Interviewer: The target is a DUF4296 domain-containing protein from Bacteroidota.

Target sequence: MRVAFFWVLLLAVSCKPHSELIYEDEMLELIPDSIIGPDKMAAILMDVHLAEATVQETASDSVRMQKDKILAGYYGYILELHGENQEHFVQSYRYYEAHPLILNRVYQQVIEDLSLLERKYK

Starting binder: SYENLPEFLKESIIKLAKELVEIGKEVIEEIDVSEETKKEFEEIAEDLLSNLDKLPPYKVLEKANKFMDFVEEVENN

Modelled complex:
Amino acid sequence: MRVAFFWVLLLAVSCKPHSELIYEDEMLELIPDSIIGPDKMAAILMDVHLAEATVQETASDSVRMQKDKILAGYYGYILELHGENQEHFVQSYRYYEAHPLILNRVYQQVIEDLSLLERKYK
Amino acid sequence: SYENLPEFLKESIIKLAKELVEIGKEVIEEIDVSEETKKEFEEIAEDLLSNLDKLPPYKVLEKANKFMDFVEEVENN
Repeated sequence: MRVAFFWVLLLAVSCKPHSELIYEDEMLELIPDSIIGPDKMAAILMDVHLAEATVQETASDSVRMQKDKILAGYYGYILELHGENQEHFVQSYRYYEAHPLILNRVYQQVIEDLSLLERKYK
Repeated sequence: SYENLPEFLKESIIKLAKELVEIGKEVIEEIDVSEETKKEFEEIAEDLLSNLDKLPPYKVLEKANKFMDFVEEVENN
């Protein structure tokens, strides 16, 4: 099967550890203690995107033109509720950005939770 | 101040979604499937890429993940 050979060849050529593509759960356990953990990161991002949806549904032109300012207020409140600050959140988020499979895994949880909320209140 | 976070997060999510779609397109071009199947996946990818600014960023990423799920299913079957 040429497809299986193609995947093996890609892994051999890329220099990136095969573990980033296969061992997502082990990578979640190796996140440094200085970085916001994946469960807490997912909770913060869920609250952030729920706030974004709330602002979007409040549909005045004035609110839309001030959207970023209003959301920034919500983000500050959300971070404080989780015992976090902007510097630690951004530092942690940049770690996840450098590890796209971990970031995608965190967002899969956020998407699932937001989709369940949409079904419940539709 | 927190004024940069909304755009920072939006750009990050859109970048991730684009990366997933591009990987999926490359996989489809390399696997042994009919040209009709390749066209179907290209149309799905183009529809997603055309709607990046029309959906909440997390919904764009959801669609990108579903696209990748379909590509992986075809690759493994």

Designer: All structures and outcomes here are computed, not measured by experiment.

Interviewer: Round one is Y2F+P6A+S12A+E62R. The binder's Tyr2 rests against target Ala72, Gly76, Leu79 and Gln86, Pro6 against Leu71 and Tyr75, and Glu62 against Ile111, while Ser12 hydrogen-bonds to Tyr93 and Glu97. Is predicted binding better?

Designer: No, far worse. No reliable complex emerges. Losing Ser12's hydroxyl may matter, but no swap is isolated.

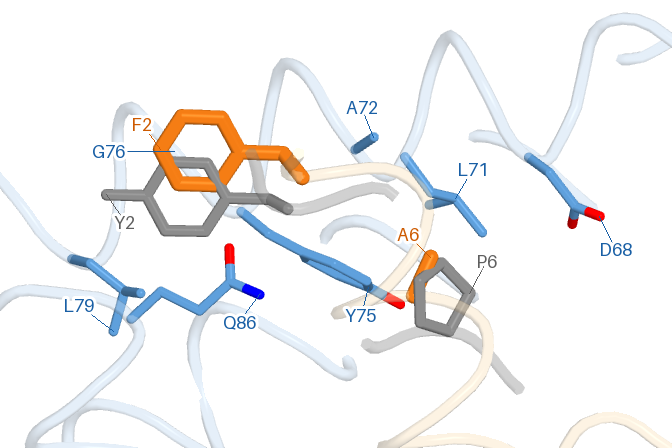
Y2F+P6A near target Leu71, Tyr75 and Gln86, with old side chains gray, new ones orange and target residues blue. Only one of the repeated predictions is pictured each time, with dashes for its possible hydrogen bonds; a bond that most other predictions lack is treated as absent in the text.

Interviewer: Next, E3G+L5I+L9S+E62T. Glu3 grazes target Ala72, Leu5 meets Tyr75 and Phe89, Leu9 meets Phe89 and Tyr93, and Glu62 meets Ile111. Is the prediction stronger, weaker or unchanged?

Designer: Weaker. The binder shifts, Ile5 keeps only Tyr75, and Ser9 leaves the target's aromatic rings. Reduced hydrophobic contact is a plausible cause.

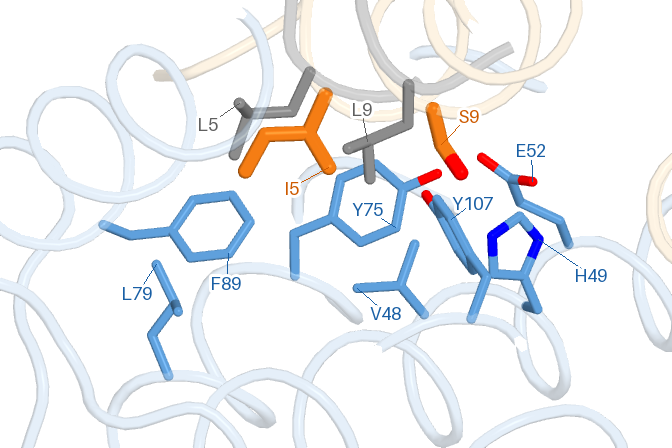
L5I+L9S near target His49, Tyr75 and Phe89.

Interviewer: In E3A+L9Q+L20V+E62K, Glu3, Leu9 and Glu62 start with those same contacts, and Leu20 brushes target Asn104. A predicted upgrade or downgrade?

Designer: A large downgrade, with no dependable placement. Polar glutamine may suit Leu9's aromatic surroundings poorly.

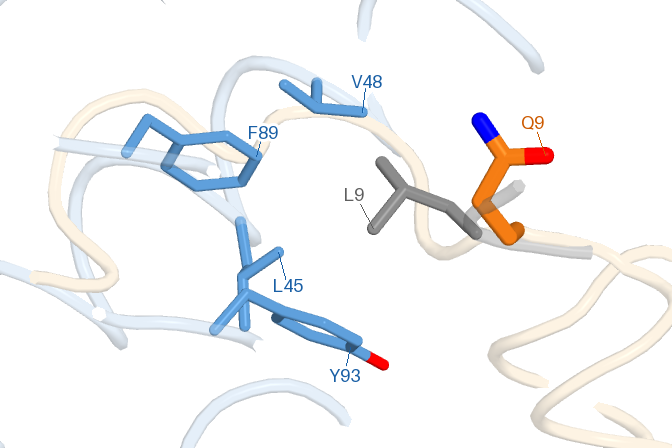
L9Q overlaid on the earlier pose, near target Phe89 and Tyr93.

Interviewer: Take L20N alone, replacing that leucine at the edge of target Asn104. Is modelled binding better?

Designer: Yes, and this becomes the reference. Asn20 hydrogen-bonds to Asn104, and the binder shifts, bringing Leu16 onto target Tyr107. An amide probably suits this polar partner better than leucine, which cannot hydrogen-bond through its side chain.

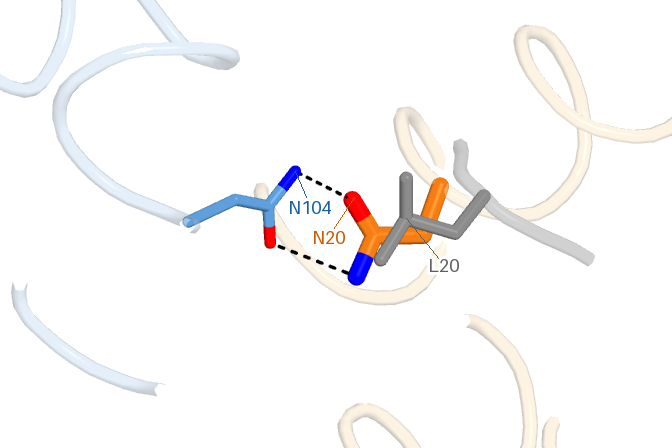
L20N beside target Asn104.

Interviewer: Now E19L+Y58H+L61Y+E72F. Glu19 contacts target Pro100; Tyr58 contacts Glu52, Ala53 and Gln56; Leu61 contacts His49, Tyr107 and Ile111; Glu72 skims Gln108. Stronger, weaker or unchanged in the model?

Designer: Much weaker, without a credible docking. Tyrosine could be too bulky at 61, though the other swaps cloud that reading.

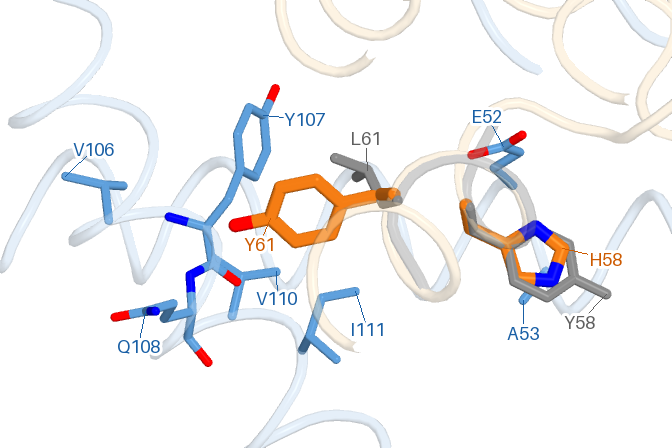
Y58H+L61Y overlaid on the earlier pose, near target Glu52, Tyr107 and Ile111.

Interviewer: Then L9Y+I13V+M68A+E72D. Leu9 lies against target Phe89 and Tyr93. Ile13 lightly meets His49 and Tyr107, Met68 Asn104, and Glu72 Gln108. Upgrade or downgrade, as computed?

Designer: A steep downgrade. Tyr9 reaches target Leu45, Val48, Tyr75 and Tyr107 and hydrogen-bonds to His49, but leaves its old partners. The binder moves, and Tyr58 loses its backbone hydrogen bond to target Glu52. New contacts apparently don't guarantee a better fit.

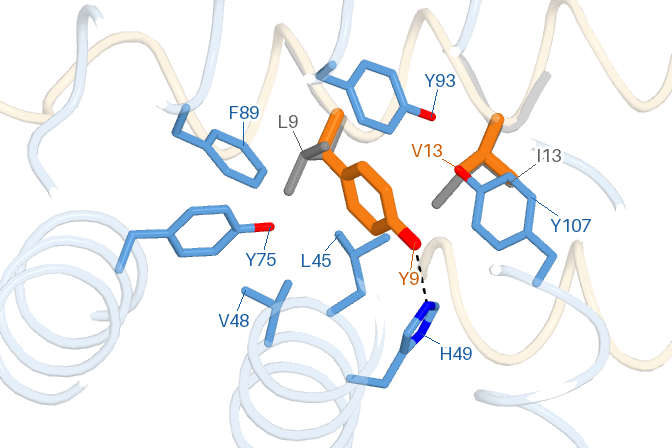
L9Y+I13V near target Leu45, His49 and Tyr107.

Interviewer: I13W enlarges the isoleucine just reaching target His49 and Tyr107. Is binding expected to improve?

Designer: No, it's far worse, and no convincing complex forms. Light contact need not mean spare room; tryptophan probably crowds the site.

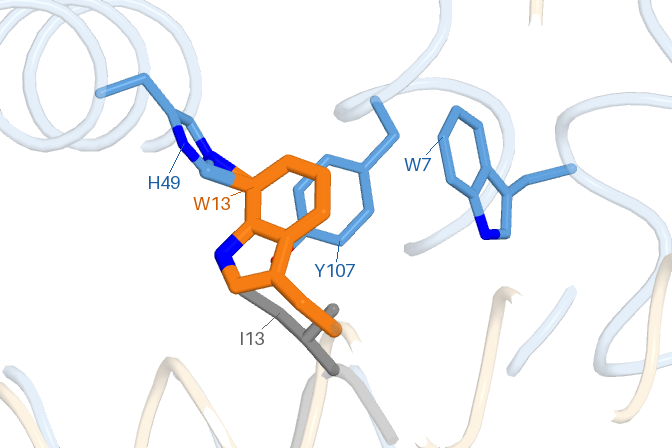
I13W near target His49 and Tyr107.

Interviewer: E72K reverses the charge of the glutamate skimming target Gln108. Is the prediction stronger, weaker or unchanged?

Designer: About unchanged, so the reference stays. The pose shifts, but Lys72 only grazes target Glu24 and Gln108, perhaps too loosely for its charge to count.

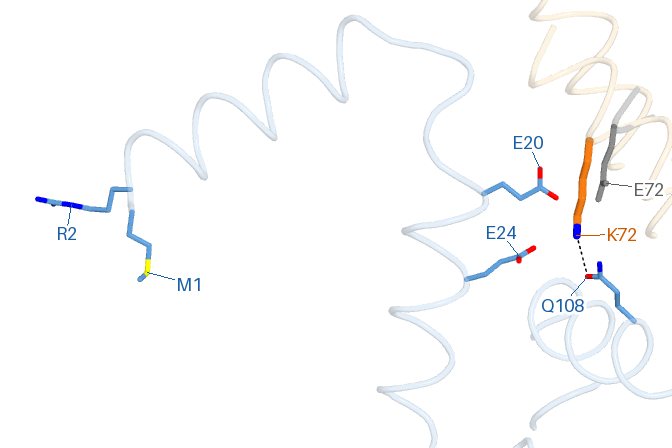
E72K near target Glu24 and Gln108.

Interviewer: E75K replaces a glutamate with no lasting target contact in the reference. Predicted upgrade or downgrade?

Designer: A downgrade. Lys75 finds no steady partner either, and binder Lys59 even gains a salt bridge to target Glu118. The contacts don't explain the loss.

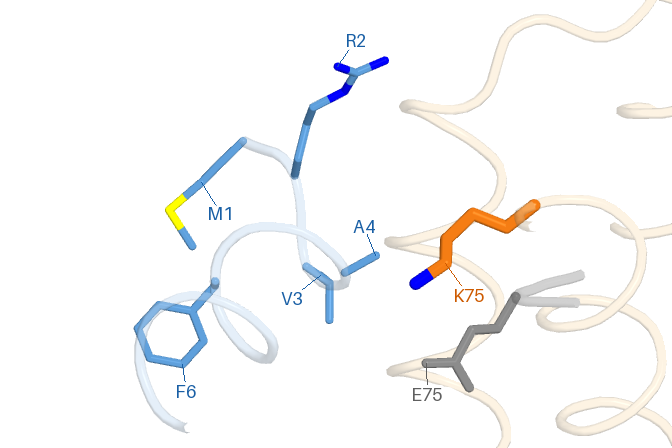
E75K near target Met1, Arg2 and Val3.

Interviewer: S12F replaces the serine hydrogen-bonded to target Tyr93 and Glu97. Is modelled binding better?

Designer: No, much worse, with no trustworthy pose. Phenylalanine cannot make those bonds and probably overfills the space.

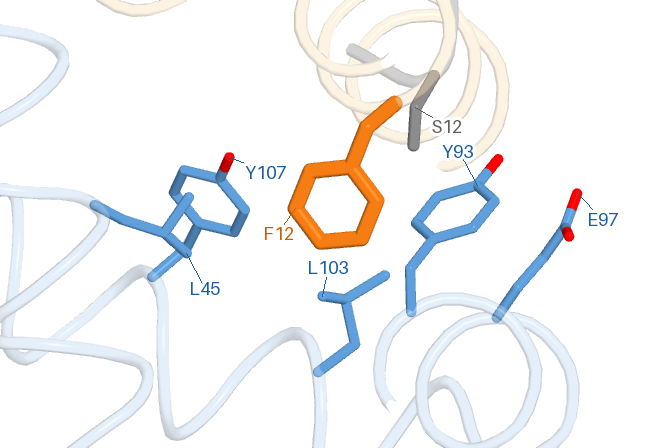
S12F near target Tyr93 and Glu97.

Interviewer: L61F changes the leucine against target His49, Tyr107 and Ile111. Stronger, weaker or unchanged by prediction?

Designer: Far weaker. Phe61 keeps Tyr107 and Ile111 and reaches Leu103 and Asn104. Meanwhile binder Leu16 loses Leu103 and Tyr107, and Asn20 loses its hydrogen bond. The ring seems to displace the binder's first helix.

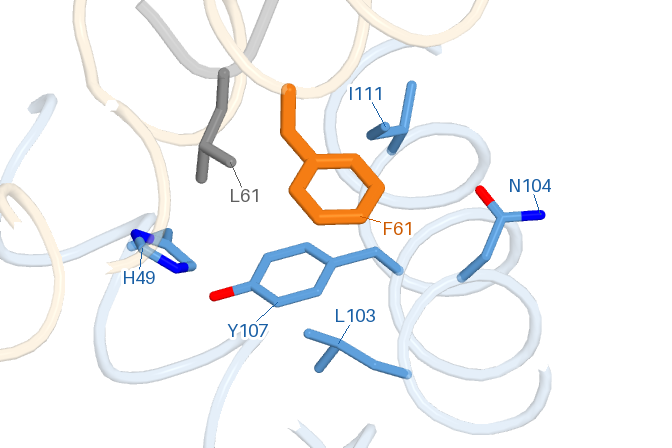
L61F near target Leu103, Asn104, Tyr107 and Ile111.

Interviewer: Consider L9Q+E30R+L61W+M68Q. Leu9 sits on target Phe89 and Tyr93, and Leu61 on His49, Tyr107 and Ile111. Glu30 brushes Val3, and Met68 Asn104. A computed upgrade or downgrade?

Designer: A large downgrade. Gln9 hydrogen-bonds to target Tyr107 and Trp61 reaches Leu103, but Leu16 and Asn20 suffer the same losses as with Phe61. That again suggests excess bulk at 61.

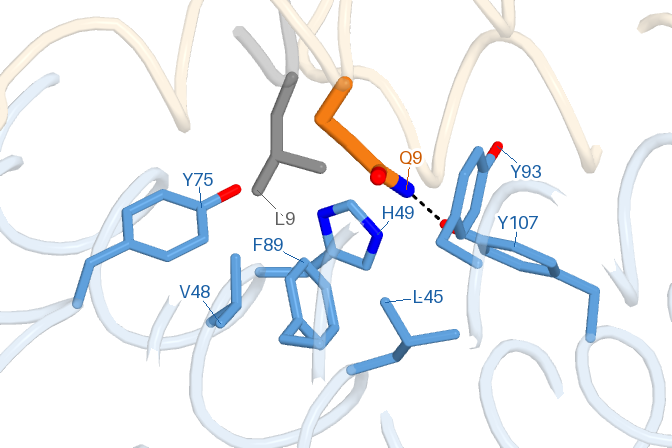
L9Q near target His49, Tyr93 and Tyr107.

Interviewer: Next, P57K+Y58I+L61I+E72K. Pro57 contacts target Glu52; Tyr58 contacts Glu52, Ala53 and Gln56; Leu61 contacts His49, Tyr107 and Ile111; Glu72 skims Gln108. Is predicted binding better?

Designer: Yes, and all four swaps join the reference. In a shifted pose, Lys57 and Lys72 form salt bridges with target Glu52 and Glu24, respectively. Ile58 settles against His49, Ile111 and Leu114, while Ile61 keeps Tyr107 and Ile111. Paired charges and compact hydrophobic side chains probably cooperate. No swap earns sole credit, and E72K alone made little difference.

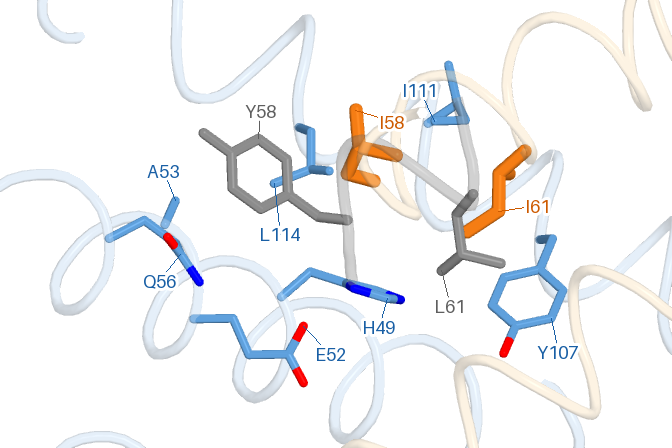
Y58I+L61I near target His49, Tyr107, Ile111 and Leu114.

Interviewer: Now N20Q+E22Q+V71H+N76H. Asn20 hydrogen-bonds to target Asn104, Val71 grazes Leu21, and Glu22 and Asn76 have no regular partners. Stronger, weaker or unchanged in the model?

Designer: Much weaker, with no reliable arrangement. I suspect position 20, which held the clearest interaction among them.

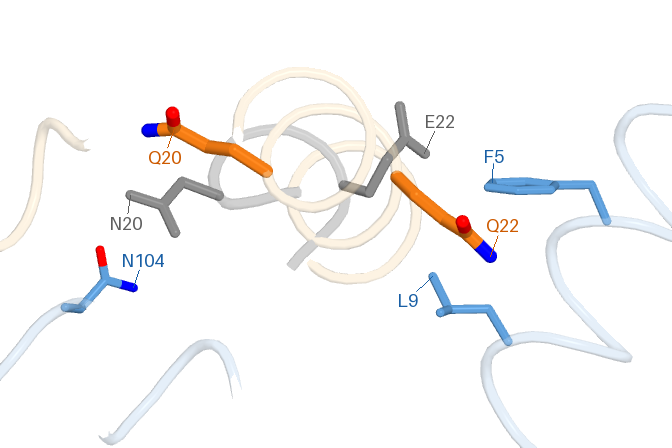
N20Q+E22Q overlaid on the earlier pose, near target Phe5, Leu9 and Asn104.

Interviewer: Then Y2N+I13L+E30T+I58G. Tyr2 spans target Ala72, Tyr75, Gly76, Leu79 and Gln86. Ile13 meets Tyr107, Glu30 meets His18, and Ile58 meets His49, Ile111 and Leu114. An expected upgrade or downgrade?

Designer: A severe downgrade, and the binder's placement is uncertain. Shrinking positions 2 and 58 probably strips away hydrophobic contact, and glycine may also loosen the helix.

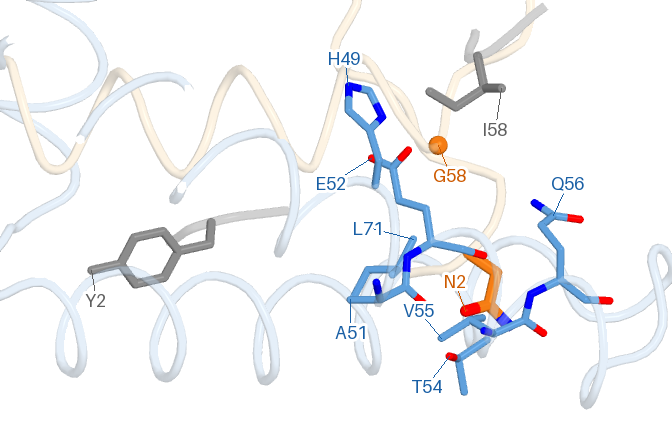
Y2N+I58G overlaid on the earlier pose, near target His49, Glu52 and Leu71.

Interviewer: Take E3N+E7R+I58F+N65D. Glu3 brushes target Asp68, Lys69 and Ala72, Glu7 has no steady partner, Ile58 meets His49, Ile111 and Leu114, and Asn65 meets Gln108. Is computed binding better?

Designer: It's about the same, so the reference stands. Phe58 keeps the isoleucine's partners, Asp65 moves to target Ile111, and Arg7 stays free. Position 58 appears to tolerate a ring.

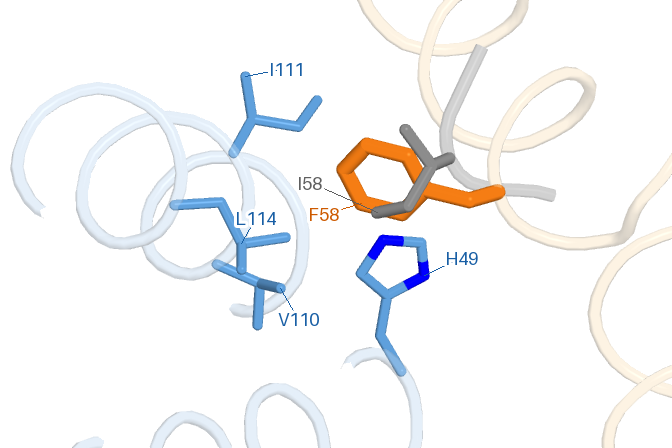
I58F near target His49, Ile111 and Leu114.

Interviewer: N20Q alone lengthens the side chain hydrogen-bonded to target Asn104. Is the prediction stronger, weaker or unchanged?

Designer: Far weaker, with no credible complex. Glutamine offers the same amide one carbon farther out, so reach probably matters. This swap could account for the earlier loss with N20Q+E22Q+V71H+N76H.

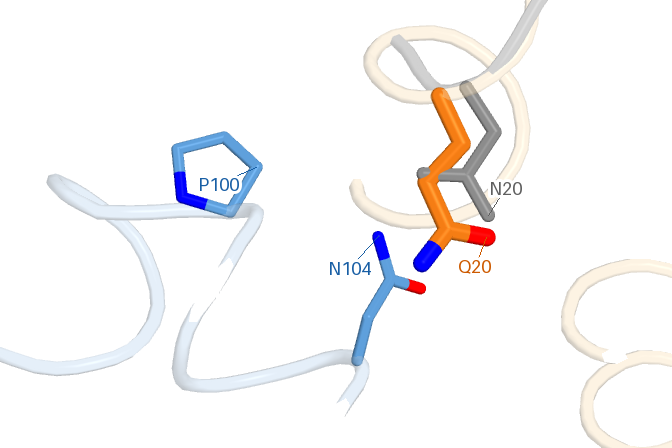
N20Q overlaid on the earlier pose, near target Pro100 and Asn104.

Interviewer: Which design comes out best overall?

Designer: The one carrying L20N+P57K+Y58I+L61I+E72K. It is predicted to bind far better than the start, with a confidently modelled interface.

Final binder: SYENLPEFLKESIIKLAKENVEIGKEVIEEIDVSEETKKEFEEIAEDLLSNLDKLPKIKVIEKANKFMDFVKEVENN

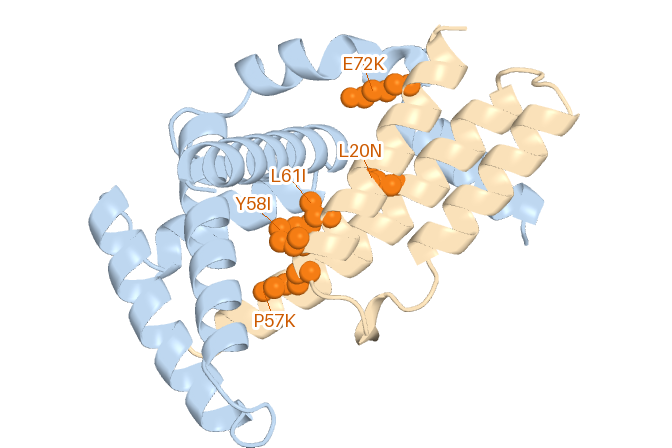
The whole final complex, with the target pale blue, the binder pale orange and the changed side chains as orange spheres.

Interviewer: What does this target want from a binder?

Designer: The predictions favor hydrophobic contact framed by well-placed polar groups. Binder Tyr2, Leu5, Pro6, Phe8 and Leu9 cover the target surface around Tyr75, Phe89 and Tyr93. Ile13, Leu16 and Ile61 gather around target Tyr107, and isoleucine at 58, or apparently phenylalanine, covers Ile111 and Leu114.

Among polar positions, they favor a small serine at 12 for target Tyr93 and Glu97, and asparagine at 20 for Asn104. Lysines at 57 and 72 pair with target Glu52 and Glu24, though their benefit appears only in a combined change.

They disfavor large rings at binder positions 12, 13 and 61, glutamine at 20 and lysine at 75. Replacing Leu9 or shrinking positions 2 and 58 also looks risky, although those swaps never appear alone.